# Fitting a minibinder to a Clostridioides difficile exonuclease

A lone tryptophan sits on a loop at the binding site of our target, a 3'-5' exonuclease from Clostridioides difficile. Its partner here is a helical minibinder of 84 residues. All structures and changes in binding come from a computational model judging predicted interfaces, with nothing measured.

Target: MDNIISVLNDVVFLDIEVSGLDCLNSEILEVGAVKVKDWKIYTYESLIKNKFEVPVEVFSVCKNLDKNDLEIANEIELVEDRLVNFVEDSFIICHDLSLKKKFLEYHMPKLKNKFIDLIELAVILEPYYQDYSSEYLKITLTICNSKVENRAL

Starting binder: MARRRRRRSRRKAERYLFWFLKAIAELFENPPAFEKIEEKYGGDLGAEALEEILEAFQRSPRGREIIDRVFERLILRVLRREER

The two are predicted to dock like this:
Amino acid sequence: MDNIISVLNDVVFLDIEVSGLDCLNSEILEVGAVKVKDWKIYTYESLIKNKFEVPVEVFSVCKNLDKNDLEIANEIELVEDRLVNFVEDSFIICHDLSLKKKFLEYHMPKLKNKFIDLIELAVILEPYYQDYSSEYLKITLTICNSKVENRAL
Amino acid sequence: MARRRRRRSRRKAERYLFWFLKAIAELFENPPAFEKIEEKYGGDLGAEALEEILEAFQRSPRGREIIDRVFERLILRVLRREER
């Protein structure tokens, strides 16, 4: 007997915040994830202690990111271990995967899960709509492709 | 009132799940009341809001079937991309 929610148990939605655009010269500053298990939501989040000076503009863009909180945050090695335990064998769904996958592969190499760009979900959902001119379909595809997290910044 | 304490990265991850559920809900005959849920939580769509949405999905066999098919296609697309 299949359980529809069991398909959601195979995915984790995840995002990170970084200190720059180049994974070799920048760091992951925080991670957040959400998964569904047996109709309940489970979440994980952590700040990650920076090893190098964080550019001052990062703090102005991320208002809830505090330099003092970063200084006492967990080391990336501990966060990586906890994240690996949280995601288990799930597929990881992330928005704007081209950048974030590089950061995760470089800085969290124990995280061996397969990554899926959020846009793949939007593409797969498109054929289920009866009317491609639907405002909802257009909004969904725009939101999945847009810089939704950055439009207020 | 702990909504401000959630990390930005977690809020974004929660928003991705919300967008996914909202997109699927358009295929339901009785979609969850997303506008009411958004109002109830002041636009702060964390675990509590998402669980209310999931409860509505739990009651809809057709909605459950559509989610299952979407993820099956997603997984197959990913696996095929890694092969020829």

That tryptophan is target W39, which meets binder helices 3 and 4. Helix 1 runs from an acidic patch (target D15, E17 and E30) onto nonpolar surface around target F13. Each mutant is built on and compared with the baseline, the best design so far. Mutations always refer to the binder.

## 1. K12->R

Q: What does K12->R do in helix 1, facing the acidic patch?

A: Predicted affinity stays about level, so the baseline stands. Arginine keeps lysine's salt bridges to target D15 and E17 and adds a hydrogen bond to the backbone of target I16. Either positive side chain seems to serve.

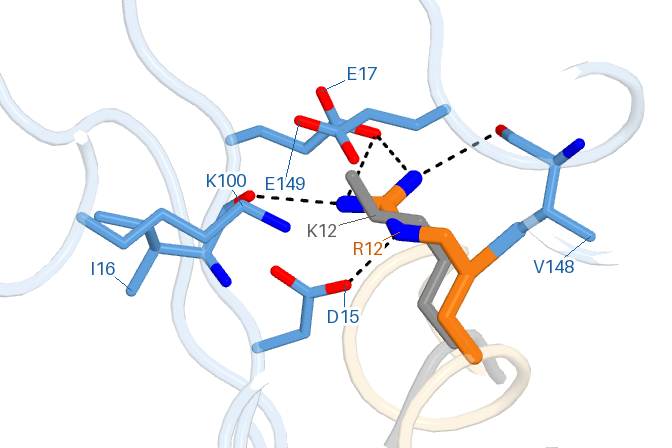
K12->R, with the old side chain gray, the new one orange, and target residues including D15, I16, E17 and K100 blue. In every panel, a dashed line is a polar contact in that particular model; the description keeps to bonds found in a majority of the models.

## 2. F71->W, L74->I, E82->Y

Q: How does the design respond to F71->W, L74->I and E82->Y in helix 4?

A: The modelled interaction hardly changes, and none is kept. Binder W71 trades target L8 for I93, while binder I74 loses target I116 and E120. Binder Y82 replaces a salt bridge to target K114 with hydrogen bonds to target K101 and the F115 backbone. Gains and losses may cancel.

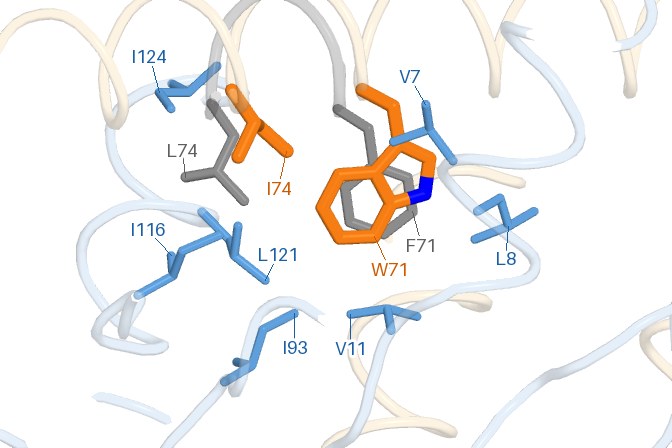
F71->W and L74->I among target V7, V11, I93, L121 and I124.

## 3. R10->I, R15->L, R81->Y

Q: What follows from R10->I and R15->L in helix 1, plus R81->Y in helix 4?

A: Predicted affinity is much the same, leaving the baseline in place. The binder shifts, and its I10 gives up a salt bridge to target E45 while reaching target G32 and A33. Binder L15 meets target K138, and position 81 loses its bridge to target E120.

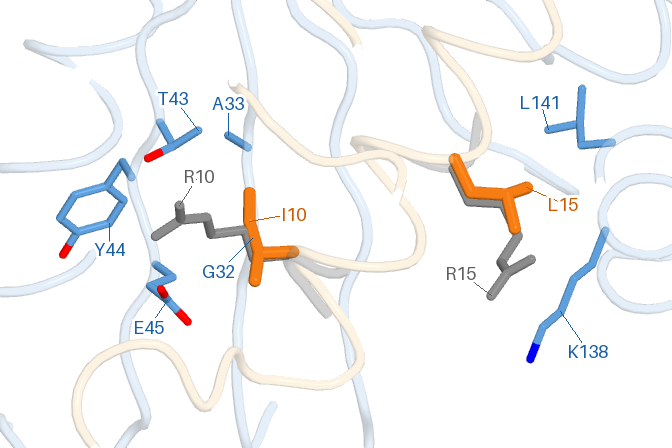
R10->I and R15->L with target G32, A33, T43, E45 and K138.

## 4. I67->F

Q: Does an aromatic ring in helix 4, from I67->F, make a difference?

A: Predicted affinity increases, and this mutant becomes the baseline. Isoleucine touches target L8, whereas phenylalanine lies against target W39, and binder E72 takes up contact with target L8. The meeting of two broad aromatic side chains plausibly explains the gain.

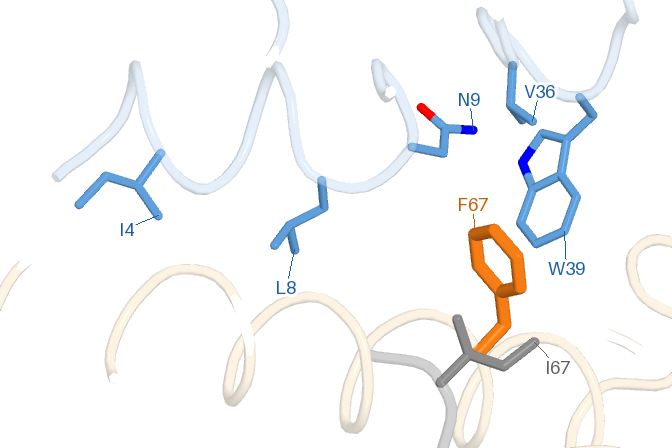
I67->F near target I4, L8, V36 and W39.

## 5. Y16->A

Q: What happens when Y16->A removes a ring from helix 1?

A: By the model, binding is about as likely as before, and the baseline keeps tyrosine. Alanine still touches target F13 and L118 but loses target H95 and the hydrogen bond to target D15. The contacts do not explain why this costs so little.

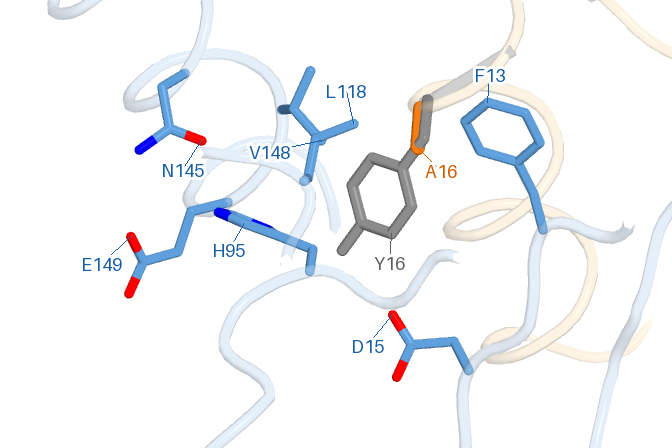
Y16->A beside target F13, D15, H95 and L118.

## 6. F71->Y, E72->D, I75->T

Q: How do F71->Y, E72->D and I75->T fare together in helix 4?

A: The modelled interaction gets weaker, so all are dropped. Binder Y71 leaves target L8 and V11 for V7 and a hydrogen bond to D10. Binder D72 loses target L8, and binder T75 loses target L8 and F91. This greasy surface probably suits nonpolar partners, though no mutation is isolated here.

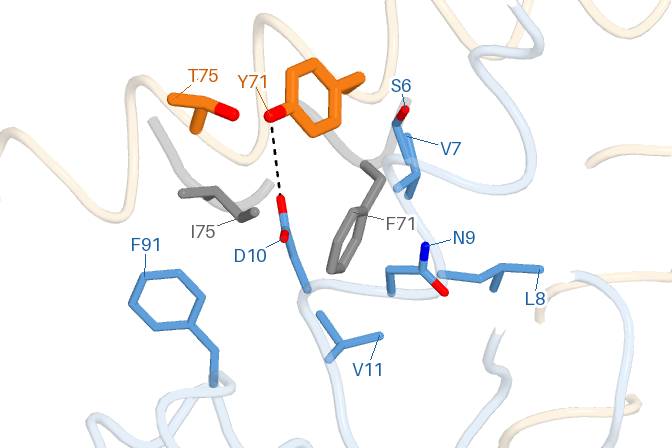
F71->Y and I75->T with target V7, L8, D10, V11 and F91.

## 7. R8->L, K12->V, E72->D

Q: What about R8->L and K12->V in helix 1, with E72->D in helix 4?

A: Predicted affinity is lower, and the baseline holds. Binder positions 8 and 12 both lose salt bridges to target E17, while position 72 slips off target L8. A likely cause is that nonpolar side chains cover the acidic patch without balancing its charge.

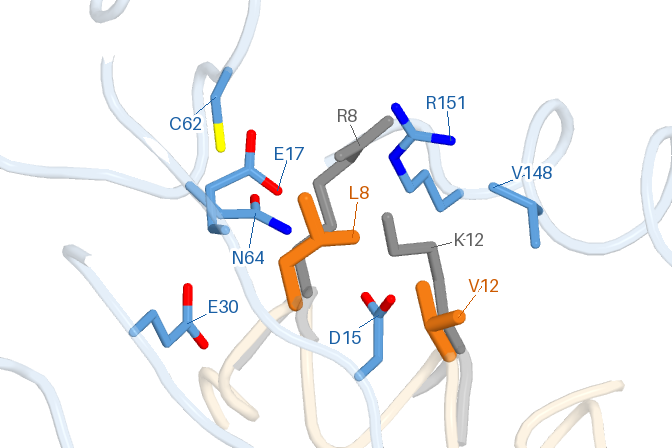
R8->L and K12->V around target D15, E17, E30 and R151.

## 8. L54->K, D68->E, V78->A

Q: Where do L54->K in helix 3 and D68->E and V78->A in helix 4 lead?

A: This mutant is far less likely to bind, by the model, and is set aside. Binder L54 nestles among target V36, W39 and I41, of which lysine retains only W39. Binder position 68 stays peripheral, and A78 still reaches target I116. Charge on a nonpolar patch is therefore the main suspect.

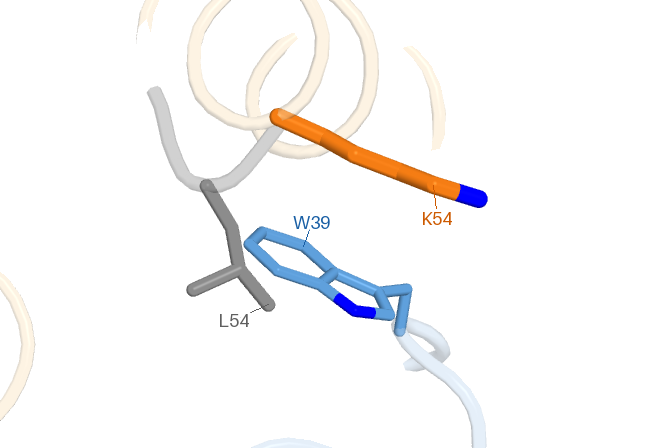
L54->K beside target W39, with the old binder laid onto the new pose.

## 9. R10->M, E39->R, Q58->E

Q: What comes of R10->M, E39->R and Q58->E, in helices 1, 2 and 3 respectively?

A: The modelled interaction gets stronger, and all three join F67 in the baseline. Binder M10 loses the salt bridge to target E45 but keeps touching target T43 and E45, adding G32, A33 and V34. Binder position 39 has no lasting target contact either way, and position 58 stays against target W39. Flexible, nonpolar methionine may fit these strands well, but its share of the gain is unknown.

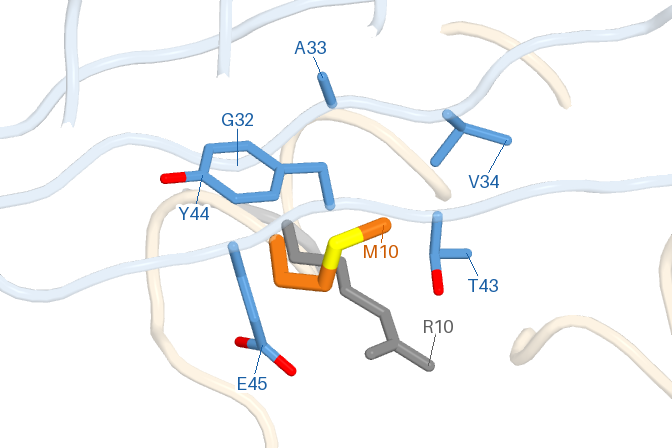
R10->M with target G32, A33, V34, T43 and E45.

## 10. K12->L, F57->V, E72->D

Q: How do K12->L in helix 1, F57->V in helix 3 and E72->D in helix 4 compare?

A: Predicted affinity decreases sharply, so none carries forward. Binder L12 stays beside target D15 but loses the salt bridge to target E17 and the hydrogen bond to target N150. Binder V57 still meets target W39, and position 72 moves from target I5 to I4. The missing charge probably matters, as may the missing ring.

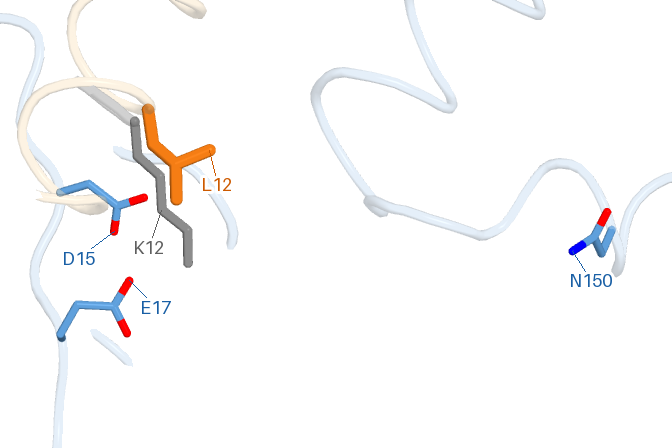
K12->L near target D15, E17 and N150.

## 11. F71->Y

Q: What does F71->Y, a single added hydroxyl in helix 4, do alone?

A: The modelled interaction gets much weaker, and phenylalanine stays. The ring leaves target V11 and F91 for V7, hydrogen bonding to target D10 as in mutant 6. The binder also shifts, losing some helix 1 contacts and gaining others. The hydroxyl apparently draws the ring out of its nonpolar seat, so a new hydrogen bond need not be a net gain.

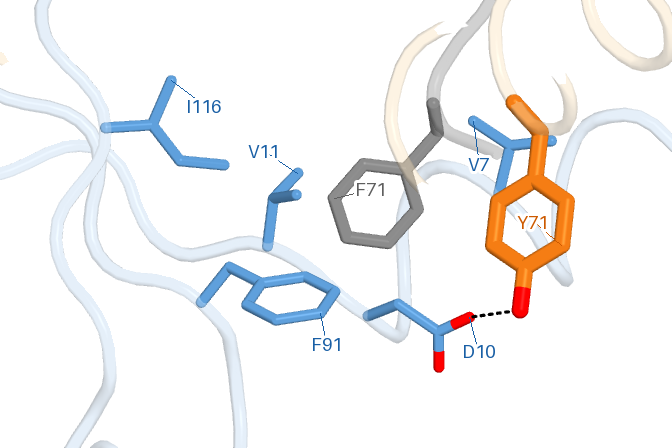
F71->Y among target V7, D10, V11 and F91.

## 12. V78->A

Q: And what of V78->A by itself, shortening a helix 4 side chain?

A: Predicted affinity holds roughly steady, and the baseline is unchanged. Alanine touches target I116 as valine does. Although the baseline differs from that of mutant 8, this supports L54->K as the likelier cause of that loss.

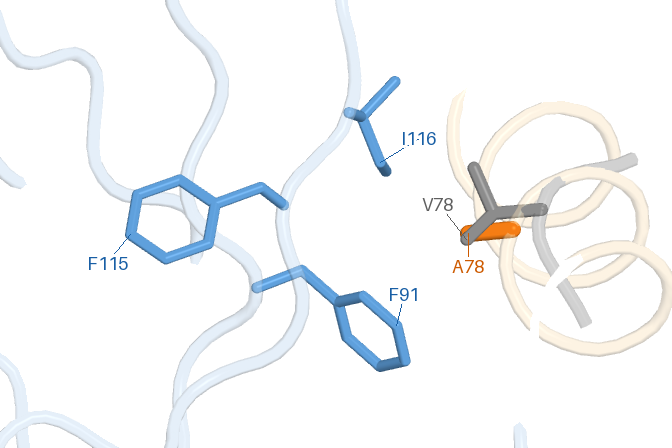
V78->A beside target F91, F115 and I116.

## 13. R5->N

Q: Does R5->N, in the loop before helix 1, change anything?

A: The modelled interaction is about as strong, and the mutation is not adopted. Arginine only grazes target N64, and asparagine has no stable partner on the target, so little seems to be at stake.

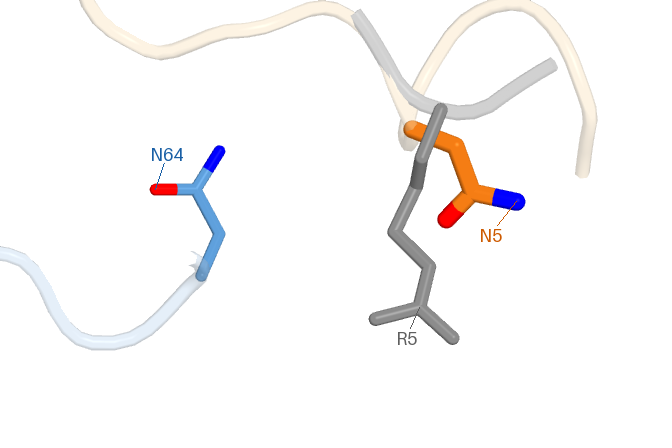
R5->N near target N64.

## 14. L17->R

Q: What happens when L17->R gives helix 1 another positive charge?

A: Predicted affinity is far lower, so leucine remains. It rests against target F13 and V36, while arginine keeps only F13. Binder E51 also loses its hydrogen bond to the backbone of target I41. Positive charge appears to suit the acidic patch but not this neighbouring hydrophobic surface.

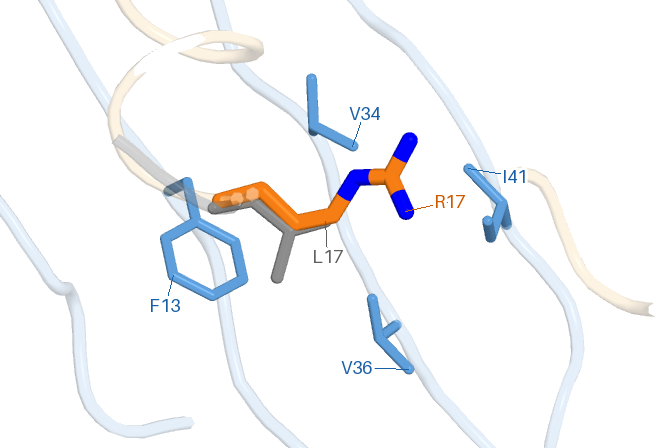
L17->R with target F13, V34, V36 and I41.

## 15. S9->V, K12->E, E72->Q

Q: How do S9->V and K12->E in helix 1 play out with E72->Q in helix 4?

A: The model makes this mutant less likely to bind, and it is discarded. Valine lacks the serine hydroxyl that bonds to target E30 and the backbone of target V31 and G32. Binder E12 loses the bridge to target E17 and puts negative charge beside target D15, while binder Q72 leaves target I5. Either helix 1 mutation could account for the decline.

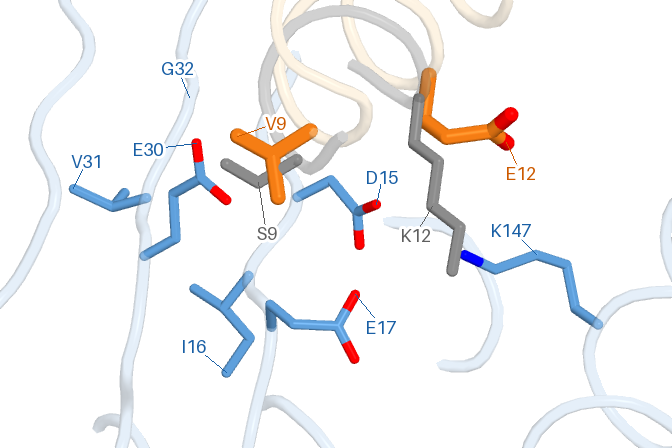
S9->V and K12->E around target D15, E17, E30, V31 and G32.

## 16. R77->H

Q: What is the effect of R77->H in helix 4?

A: Little changes in predicted affinity, and the baseline stands. Histidine turns the salt bridge with target E120 into a hydrogen bond, keeping target I124 but losing V123. A polar contact seems sufficient here.

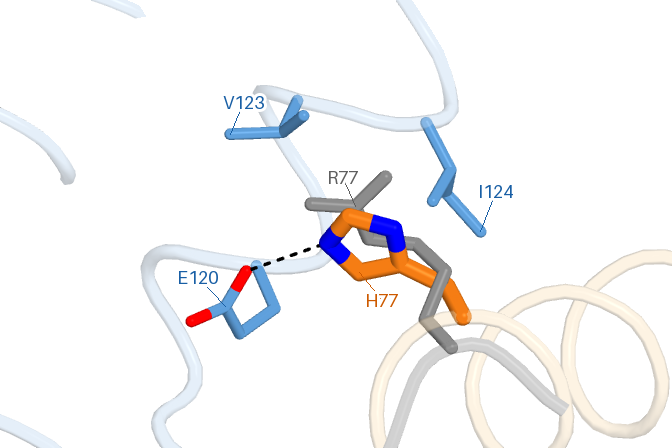
R77->H beside target E120, V123 and I124.

## 17. R8->A, E82->Y, E83->Q

Q: What results from R8->A in helix 1, with E82->Y and E83->Q in helix 4?

A: Predicted affinity decreases steeply, and none is retained. Binder A8 keeps its backbone hydrogen bond to target E30 but cannot form a salt bridge to target E17. Binder Y82 loses the bridge to target K114, and position 83 stays off the interface. Since mutant 2 tolerates E82->Y alongside other mutations, R8->A is the likelier cause.

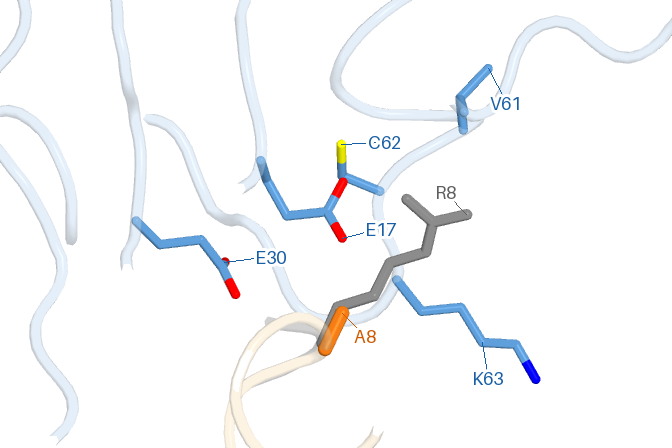
R8->A near target E17, E30 and C62.

## What this target wants

The best design overall is mutant 9, which carries R10->M, E39->R, Q58->E and I67->F. Its predicted affinity is higher than the starting binder's, and its interface is modelled with confidence.

Final binder: MARRRRRRSMRKAERYLFWFLKAIAELFENPPAFEKIERKYGGDLGAEALEEILEAFERSPRGREIFDRVFERLILRVLRREER

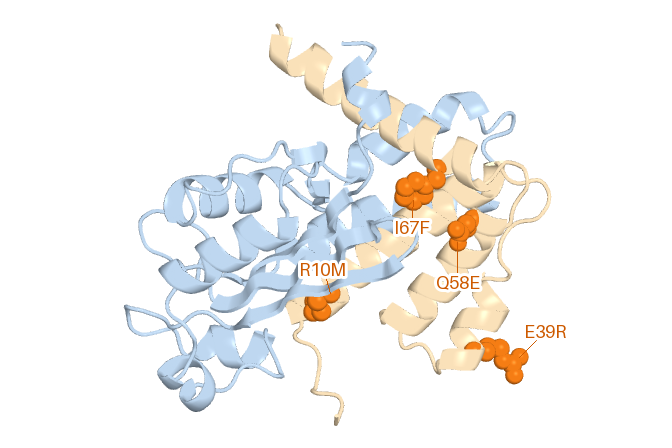
The whole final complex, with the target pale blue, the binder pale orange and side chains that differ from the start as orange spheres.

At the acidic patch, the predictions favor positive side chains at binder positions 8 and 12, with a small hydrogen bonding serine at 9. Every mutant that removes one of these features has lower predicted affinity, although each carries other mutations too.

On the hydrophobic surfaces, they favor leucine at binder positions 17 and 54, phenylalanine at 67 against target W39, and phenylalanine at 71 against target V11 and F91. Single mutations support the choices at 17, 67 and 71. The cases for binder L54, I75 and M10 rest on combined mutations. Binder positions 5, 16, 77 and 78 tolerate the replacements tried.

The predictions argue against charge at binder position 17 and probably 54, a hydroxyl on the ring at 71, and nonpolar or acidic replacements for the positive residues facing target D15 and E17.